The starting design was a helical minibinder of 91 residues, modelled with its second and third helices against a largely helical face of the RNA-binding protein KhpA from Actinomycetes.

Target sequence: MLADALEHLVRGIVDNPDDVTVNSRSLRRGELLEVRVNPEDLGRVIGRSGRTARALRTVVSALANGPVRVDVVDTDRR

Starting binder sequence: SMTKLEKLAKVAKEAAKIVEKYPPMLAEMFKKLAEAAEAGKVSYDDLLDAVVLVHAAVKNILGEDVEKAIDKVYEEEDPEIAEEHKKFLAQ

Predicted structure:
């Protein structure tokens, strides 16, 4: 549910929406959402000074009923 | 008089109304953002970035006609908010 929302949001802002995936993992406290995008889109998802990634976290936190983390996975380095 | 944060929360509520007849996920995003702002849980700058981000997704998911309807709400409420929105979408 949160993962679907985040996926739709990220697909809406990247140049390669078909490469977007969001995986959900349960943590001891809350949920972890891992966002993967085309390497060419990584900068767009993070934004200058992390501004876009922060905005993504703001949206997800507003939707969540508990603690949530959003990690944008750096596919260029892995 | 309304603060910039209250004006932006109002924009988010109006945007939610515009998109509520489509898949409910986008409307819920706008509604929850407005609620967070009214509860004092989000700053103006963070709310602005979040609302602009969801609005950008509206264009790709629902099309330009819906996106432009939301643009009109921004312009009517606060031209400074509308200007920041245009910069974000130009990326």
């Amino acid at each position: 549910m949160l993962a679907d929302a985040l996926e739709h949001l990220v697909r809406g802002i990247v140049d390669n929406p078909d490469d977007v995936t969001v995986n959900s993992r349960s943590l001891r406290r809350g949920e972890l959402l891992e966002v993967r995008v085309n390497p060419e889109d990584l900068g767009r998802v993070i934004g200058r000074s992390g501004r876009t990634a922060r905005a993504l976290r703001t949206v997800v936190s507003a939707l969540a009923n508990g603690p949530v983390r959003v990690d944008v996975v750096d596919t260029d380095r892995r | 008089s309304m603060t910039k944060l209250e004006k932006l929360a109002k924009v988010a509520k109006e945007a939610a109304k515009i998109v509520e007849k489509y898949p409910p996920m986008l409307a819920e995003m706008f509604k929850k953002l407005a609620e967070a702002a009214e509860a004092g849980k989000v700053s103006y700058d963070d709310l602005l970035d979040a609302v602009v981000l969801v609005h950008a997704a509206v264009k790709n998911i629902l099309g330009e006609d819906v996106e432009k309807a939301i643009d009109k709400v921004y312009e009517e409420e606060d031209p400074e908010i509308a200007e920041e929105h245009k910069k974000f979408l130009a990326q």

All structures and effects on binding came from computed models of the complex, and none was measured.

On binder helix 2, M25 lay against target D4, A5 and H8, while M29, K32 and L33 covered a mostly nonpolar patch that included target L9, V59, A62 and L63. On helix 3, L53 met target L9, I13, A55 and L56, and D46 and D49 formed salt bridges with target R54 and R51, respectively. Each round mutated the incumbent, meaning the best binder so far.

## Round 1: positions 60 and 91

Changing N to M at position 60 and Q to L at position 91 was predicted to be tolerated, without displacing the incumbent. Methionine stayed against target G12 but could not keep asparagine's hydrogen bond to its backbone, suggesting that the bond was dispensable. The terminal residue 91 made no lasting target contact in either form.

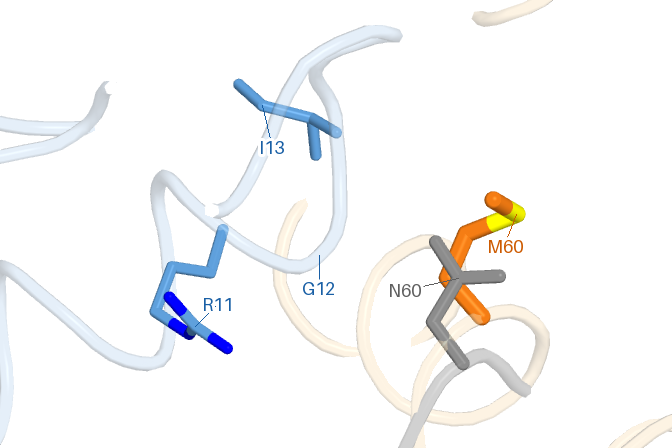
N to M at position 60 beside target R11, G12 and I13, with the old side chain gray, the new one orange and the target blue. Each close-up shows one of several predicted models, with close polar atoms joined by dashes; the text goes by what most predictions agree on, which may be fewer bonds.

## Round 2: positions 56 and 60

A to K at position 56 with N to K at position 60 was computed to be neutral and was not kept. K56 leaned on target I13, and K60 hydrogen-bonded to the backbone of target V14 in place of G12. Any benefit may have been offset as K56 approached the similarly charged target R44 and binder I61 left target H8.

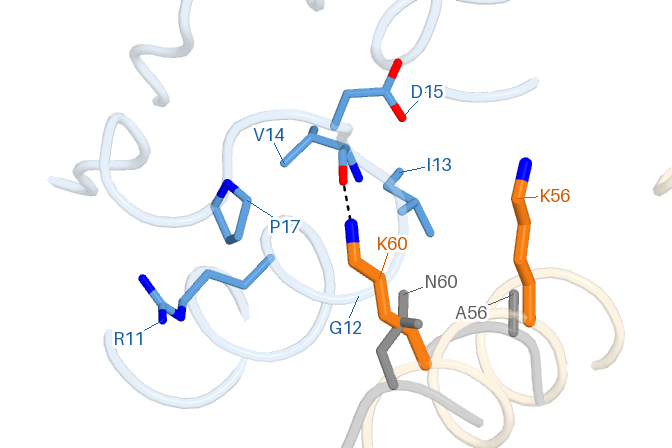
A to K at position 56 and N to K at position 60, near target G12, I13 and V14.

## Round 3: positions 49 and 54

The incumbent remained after D to G at position 49 and V to I at position 54, a pair predicted to be tolerated. Glycine gave up the salt bridge to target R51, while isoleucine met target V59 as valine had. That salt bridge therefore appeared nonessential.

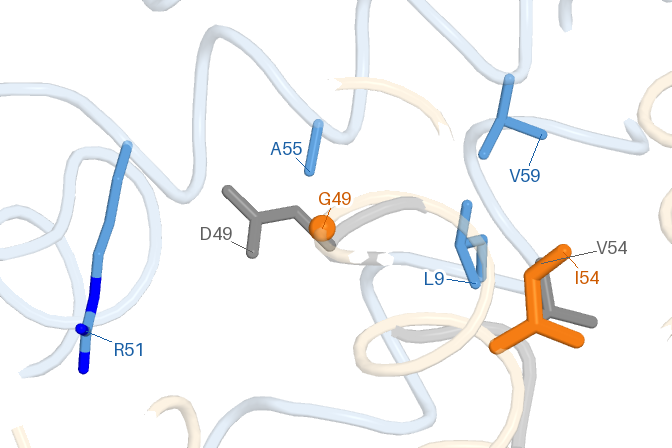
D to G at position 49 and V to I at position 54, with target L9, R51, A55 and V59.

## Round 4: position 34

A to S at position 34 was computed to make no appreciable difference and was set aside. Neither side chain at this helix 2 site engaged the target consistently.

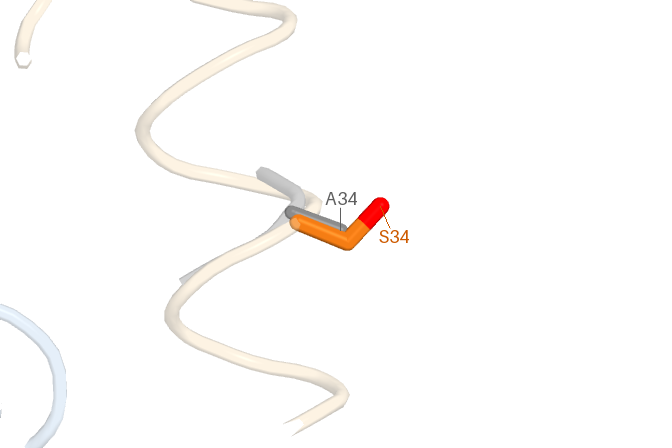
A to S at position 34, with no target residue near enough to show.

## Round 5: positions 32 and 50

Combining K to L at position 32 with A to M at position 50 was predicted to be severely damaging. K32 had rested on target A62 and L63, and A50 on target T58, but the rejected variant could not be placed reliably. Methionine may have been too long for alanine's space, although neither mutation was tested alone.

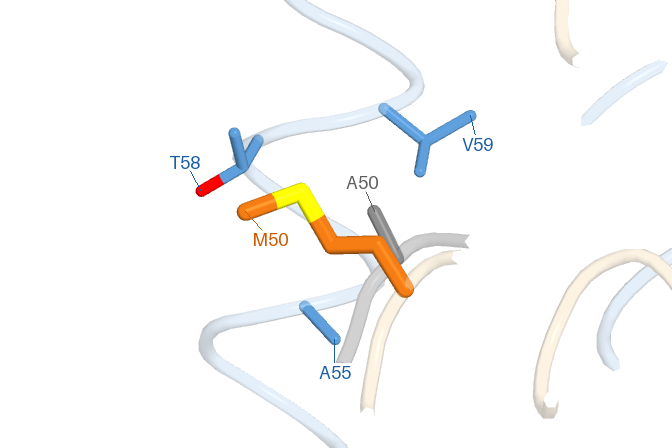
A to M at position 50, facing target A55, T58 and V59.

## Round 6: position 28

E to W at position 28 was predicted to be tolerated but was not adopted. The large ring preserved the contact with target L63 and also reached A5, so covering more surface here brought no evident reward.

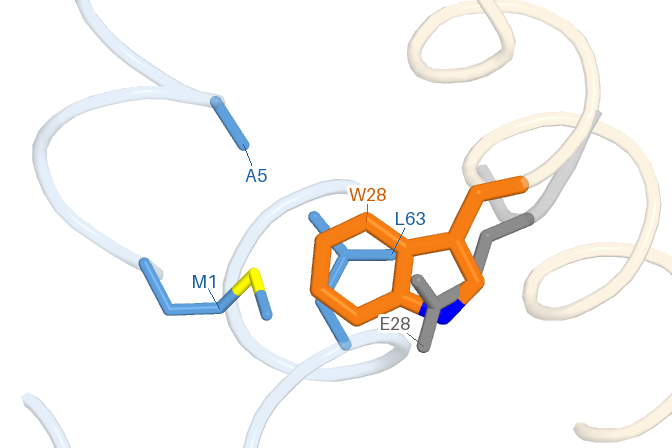
E to W at position 28, near target M1, A5 and L63.

## Round 7: positions 32 and 33

K to M at position 32 and L to M at position 33 were jointly computed to be neutral, leaving the incumbent in place. M32 lay on target A62 and L63 as lysine had, implying that the carbon chain mattered more than the charge. M33 retained target V59 but lost T58 and A62.

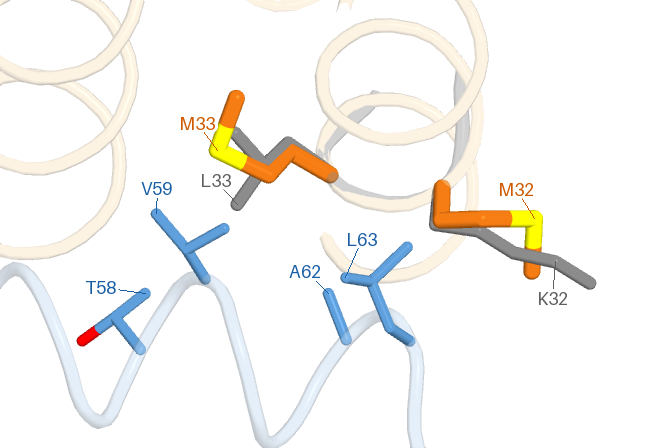
K to M at position 32 and L to M at position 33, with target T58, V59, A62 and L63.

## Round 8: position 56

Mutating A to D at position 56 was predicted to be tolerated, and alanine stayed. Both residues only grazed target G12 and I13, consistent with a peripheral site where a charge could remain in water.

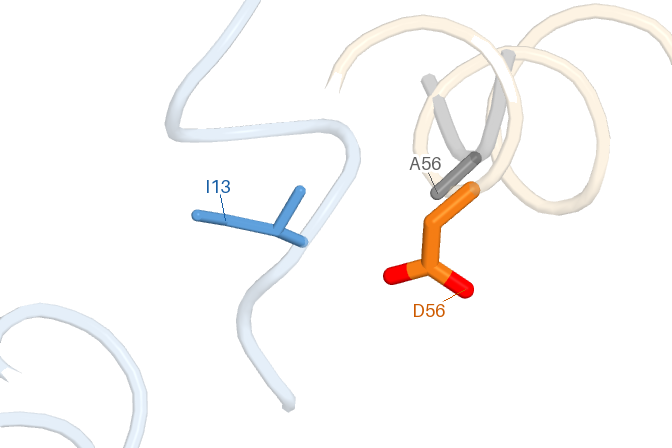
A to D at position 56, beside target I13.

## Round 9: positions 33 and 57

L to K at position 33 with A to G at position 57 was computed to be strongly unfavorable and was discarded. No dependable binding arrangement emerged. Lysine would have put a charge where leucine covered target T58, V59 and A62, while glycine removed the methyl group facing target G12 and may have loosened helix 3. Either could have been responsible.

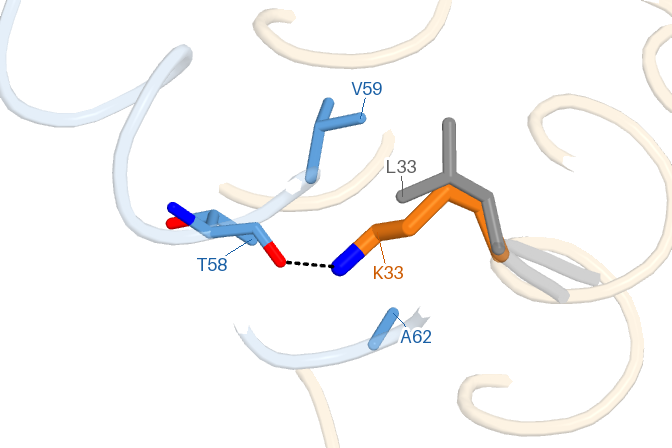
L to K at position 33, opposite target T58, V59 and A62.

## Round 10: position 43

The predicted effect of S to D at position 43 was neutral, and the incumbent stood. This loop residue had no persistent target contact before or after, although its binder neighbor V42 came to rest on target T58.

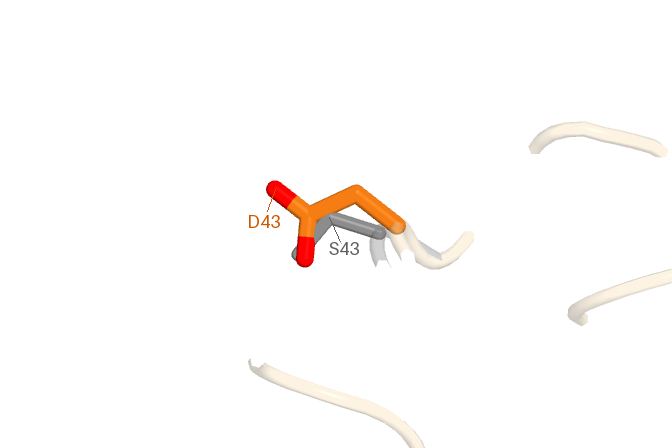
S to D at position 43, with no target residue within drawing distance.

## Round 11: positions 53 and 67

L to V at position 53 with E to A at position 67 was predicted to be advantageous, and this variant became the incumbent. Of leucine's target partners, L9, I13, A55 and L56, the shorter valine kept only L9. Position 67, on helix 4, had no stable contact either way. Binder V42 gained target T58, while binder N60 lost its hydrogen bond to target G12. A smaller residue may have let the helices settle differently, but the contacts did not clearly explain the gain or assign it to either mutation.

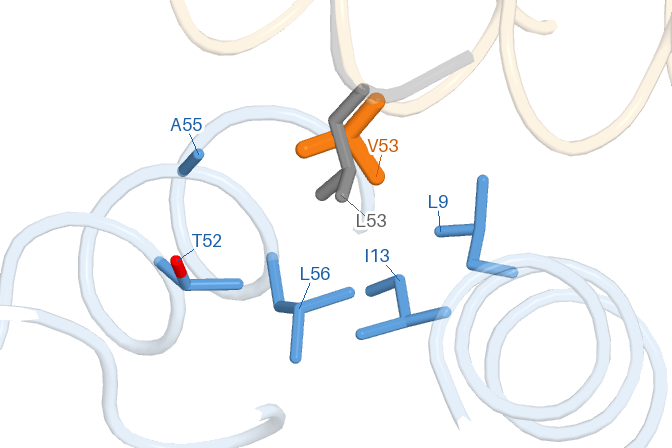
L to V at position 53, among target L9, I13, A55 and L56.

## Round 12: positions 28 and 50

Together, E to M at position 28 and A to V at position 50 were computed to be highly unfavorable and were dropped. M28 still touched target L63. V50 reached beyond target T58 to A55 and V59, but binder L33 lost target T58 and A62, and binder V42 also lost T58. Since position 28 had accepted tryptophan, the likelier cause was branched valine wedging the surfaces apart.

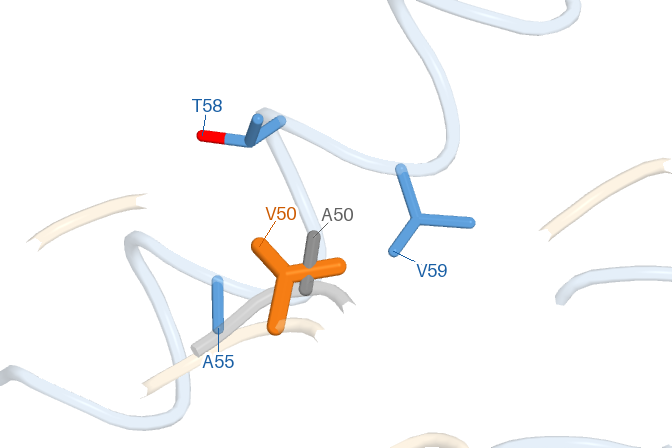
A to V at position 50, facing target A55, T58 and V59.

## Round 13: positions 54 and 60

V to E at position 54 and N to Y at position 60 were predicted to be tolerated but were not carried forward. Residue 54 exchanged target V59 for L9, the tyrosine spread from target G12 to R11 and P17, and binder V53 reached target L56. Wider contact again gave no net advantage.

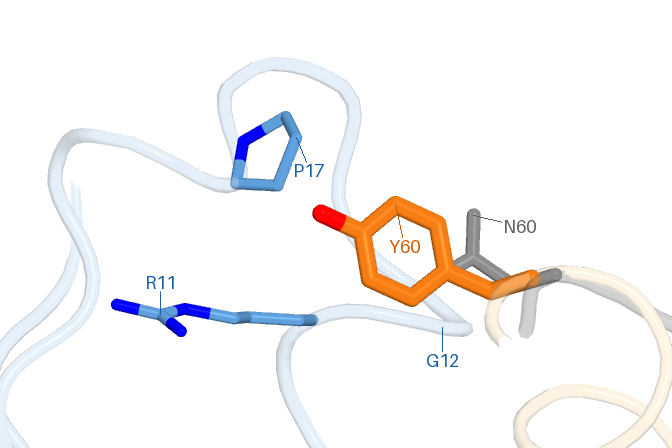
N to Y at position 60, alongside target R11, G12 and P17.

## Round 14: positions 29 and 33

The pairing of M to G at position 29 with L to Y at position 33 was predicted to be very damaging and was rejected. The binder no longer had a well-defined placement. Glycine removed a side chain spanning target A5, L9, V59 and L63, and tyrosine may have crowded leucine's site on target T58, V59 and A62. Both plausibly disrupted the hydrophobic center.

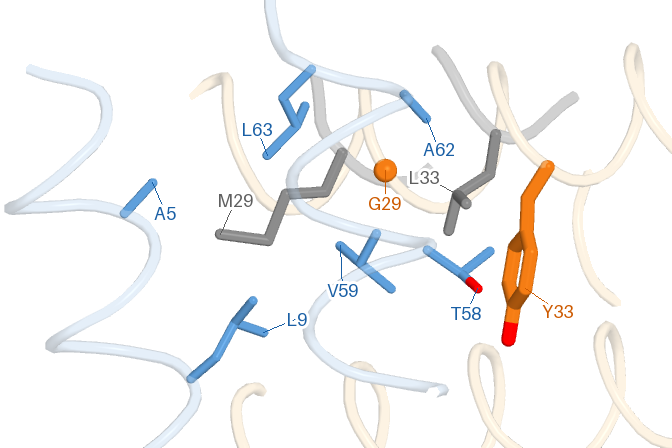
M to G at position 29 and L to Y at position 33, with target A5, L9, T58, V59, A62 and L63.

## Round 15: positions 56 and 88

A to K at position 56 with F to L at position 88 was computed to be favorable, and both were retained. K56 merely skimmed target G12 and I13, and L88, on helix 5, only brushed target R51, against which phenylalanine had rested. Elsewhere, binder L26 gained target H8, binder V53 gained target I13, and binder N60 recovered its hydrogen bond, while binder V54 and A57 lost target V59 and L9, respectively. The benefit may have come from this resettling, with neither mutation's share isolated.

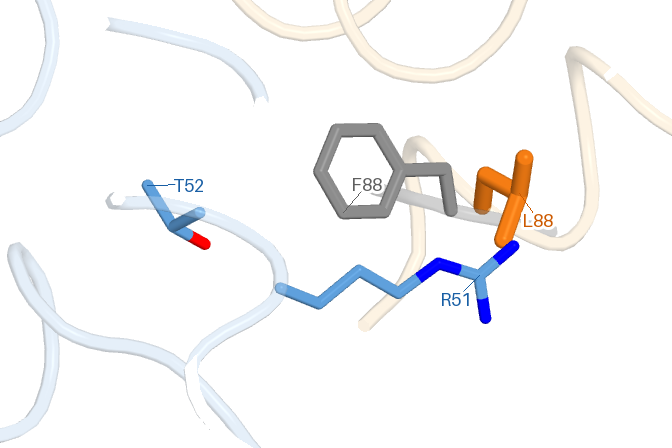
F to L at position 88, near target R51 and T52.

## Round 16: position 23

P to D at position 23 was predicted to be advantageous and entered the incumbent. Proline, in the loop before helix 2, had made no regular target contact, whereas aspartate lay against target H8 and hydrogen-bonded to it. A carboxylate can accept a hydrogen bond from the histidine ring, making this a likely source of the gain.

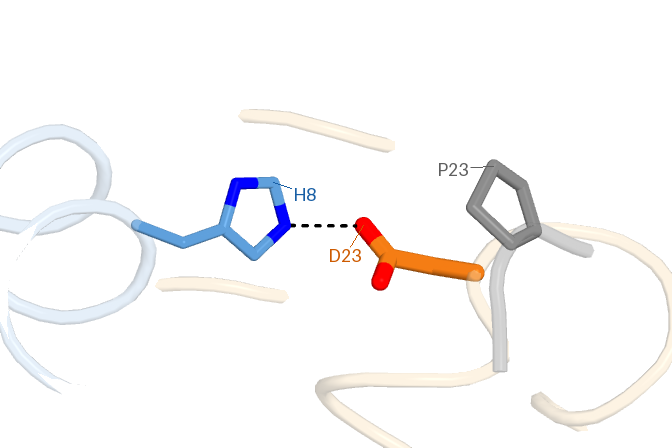
P to D at position 23, beside target H8.

## Round 17: position 29

Exchanging M to F at position 29 was computed to be neutral, so methionine remained. The ring covered the same target residues, A5, L9, V59 and L63, suggesting that either large hydrophobic residue could serve. Binder M25 lost target D4, and binder K41 lost a hydrogen bond to target N65.

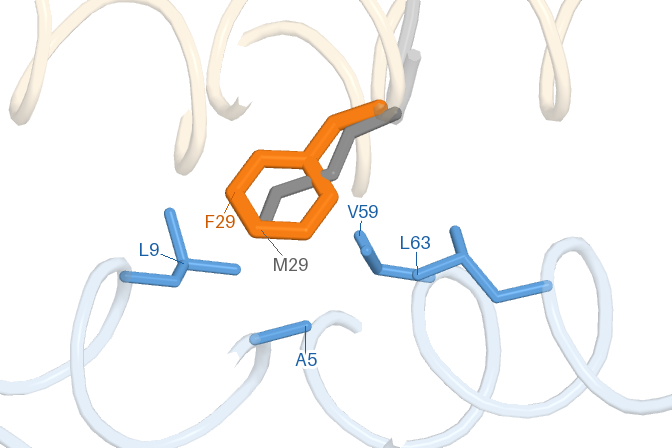
M to F at position 29, against target A5, L9, V59 and L63.

## The resulting design and the target's preferences

The best design was the incumbent from round 16, predicted to be far more favorable than the start. It carried P to D at position 23, L to V at position 53, A to K at position 56, E to A at position 67 and F to L at position 88.

Final binder sequence: SMTKLEKLAKVAKEAAKIVEKYDPMLAEMFKKLAEAAEAGKVSYDDLLDAVVVVHKAVKNILGEDVAKAIDKVYEEEDPEIAEEHKKLLAQ

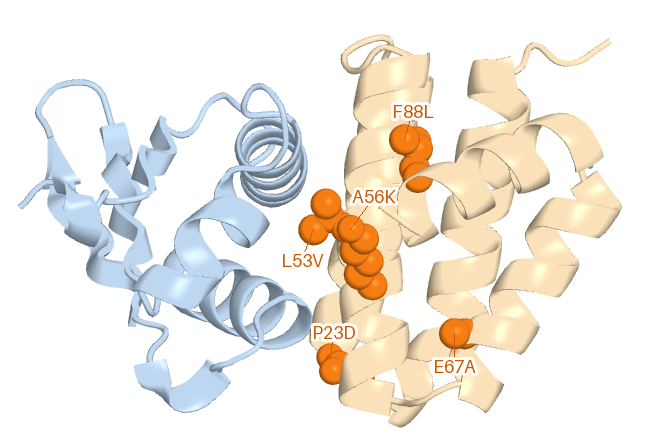
The final complex, with the target pale blue, the binder pale orange and side chains differing from the start as orange spheres.

The predictions favored a binder with a large hydrophobic residue at position 29 and leucine or methionine at 33, covering the target patch around L9, V59 and L63. On helix 3 they favored compact side chains, with alanine at 50 and 57 and valine at 53, although this evidence came from paired mutations. The clearest single preference was for aspartate at 23, hydrogen-bonding to target H8 beside binder M25 and L26.

Binder positions 28, 54, 56 and 60 accepted varied chemistry, and extra contact there did not by itself promise better predicted binding. The changes to avoid, each inferred from a damaging pair, were added bulk at 50, lysine or tyrosine at 33, and glycine at 29 or 57.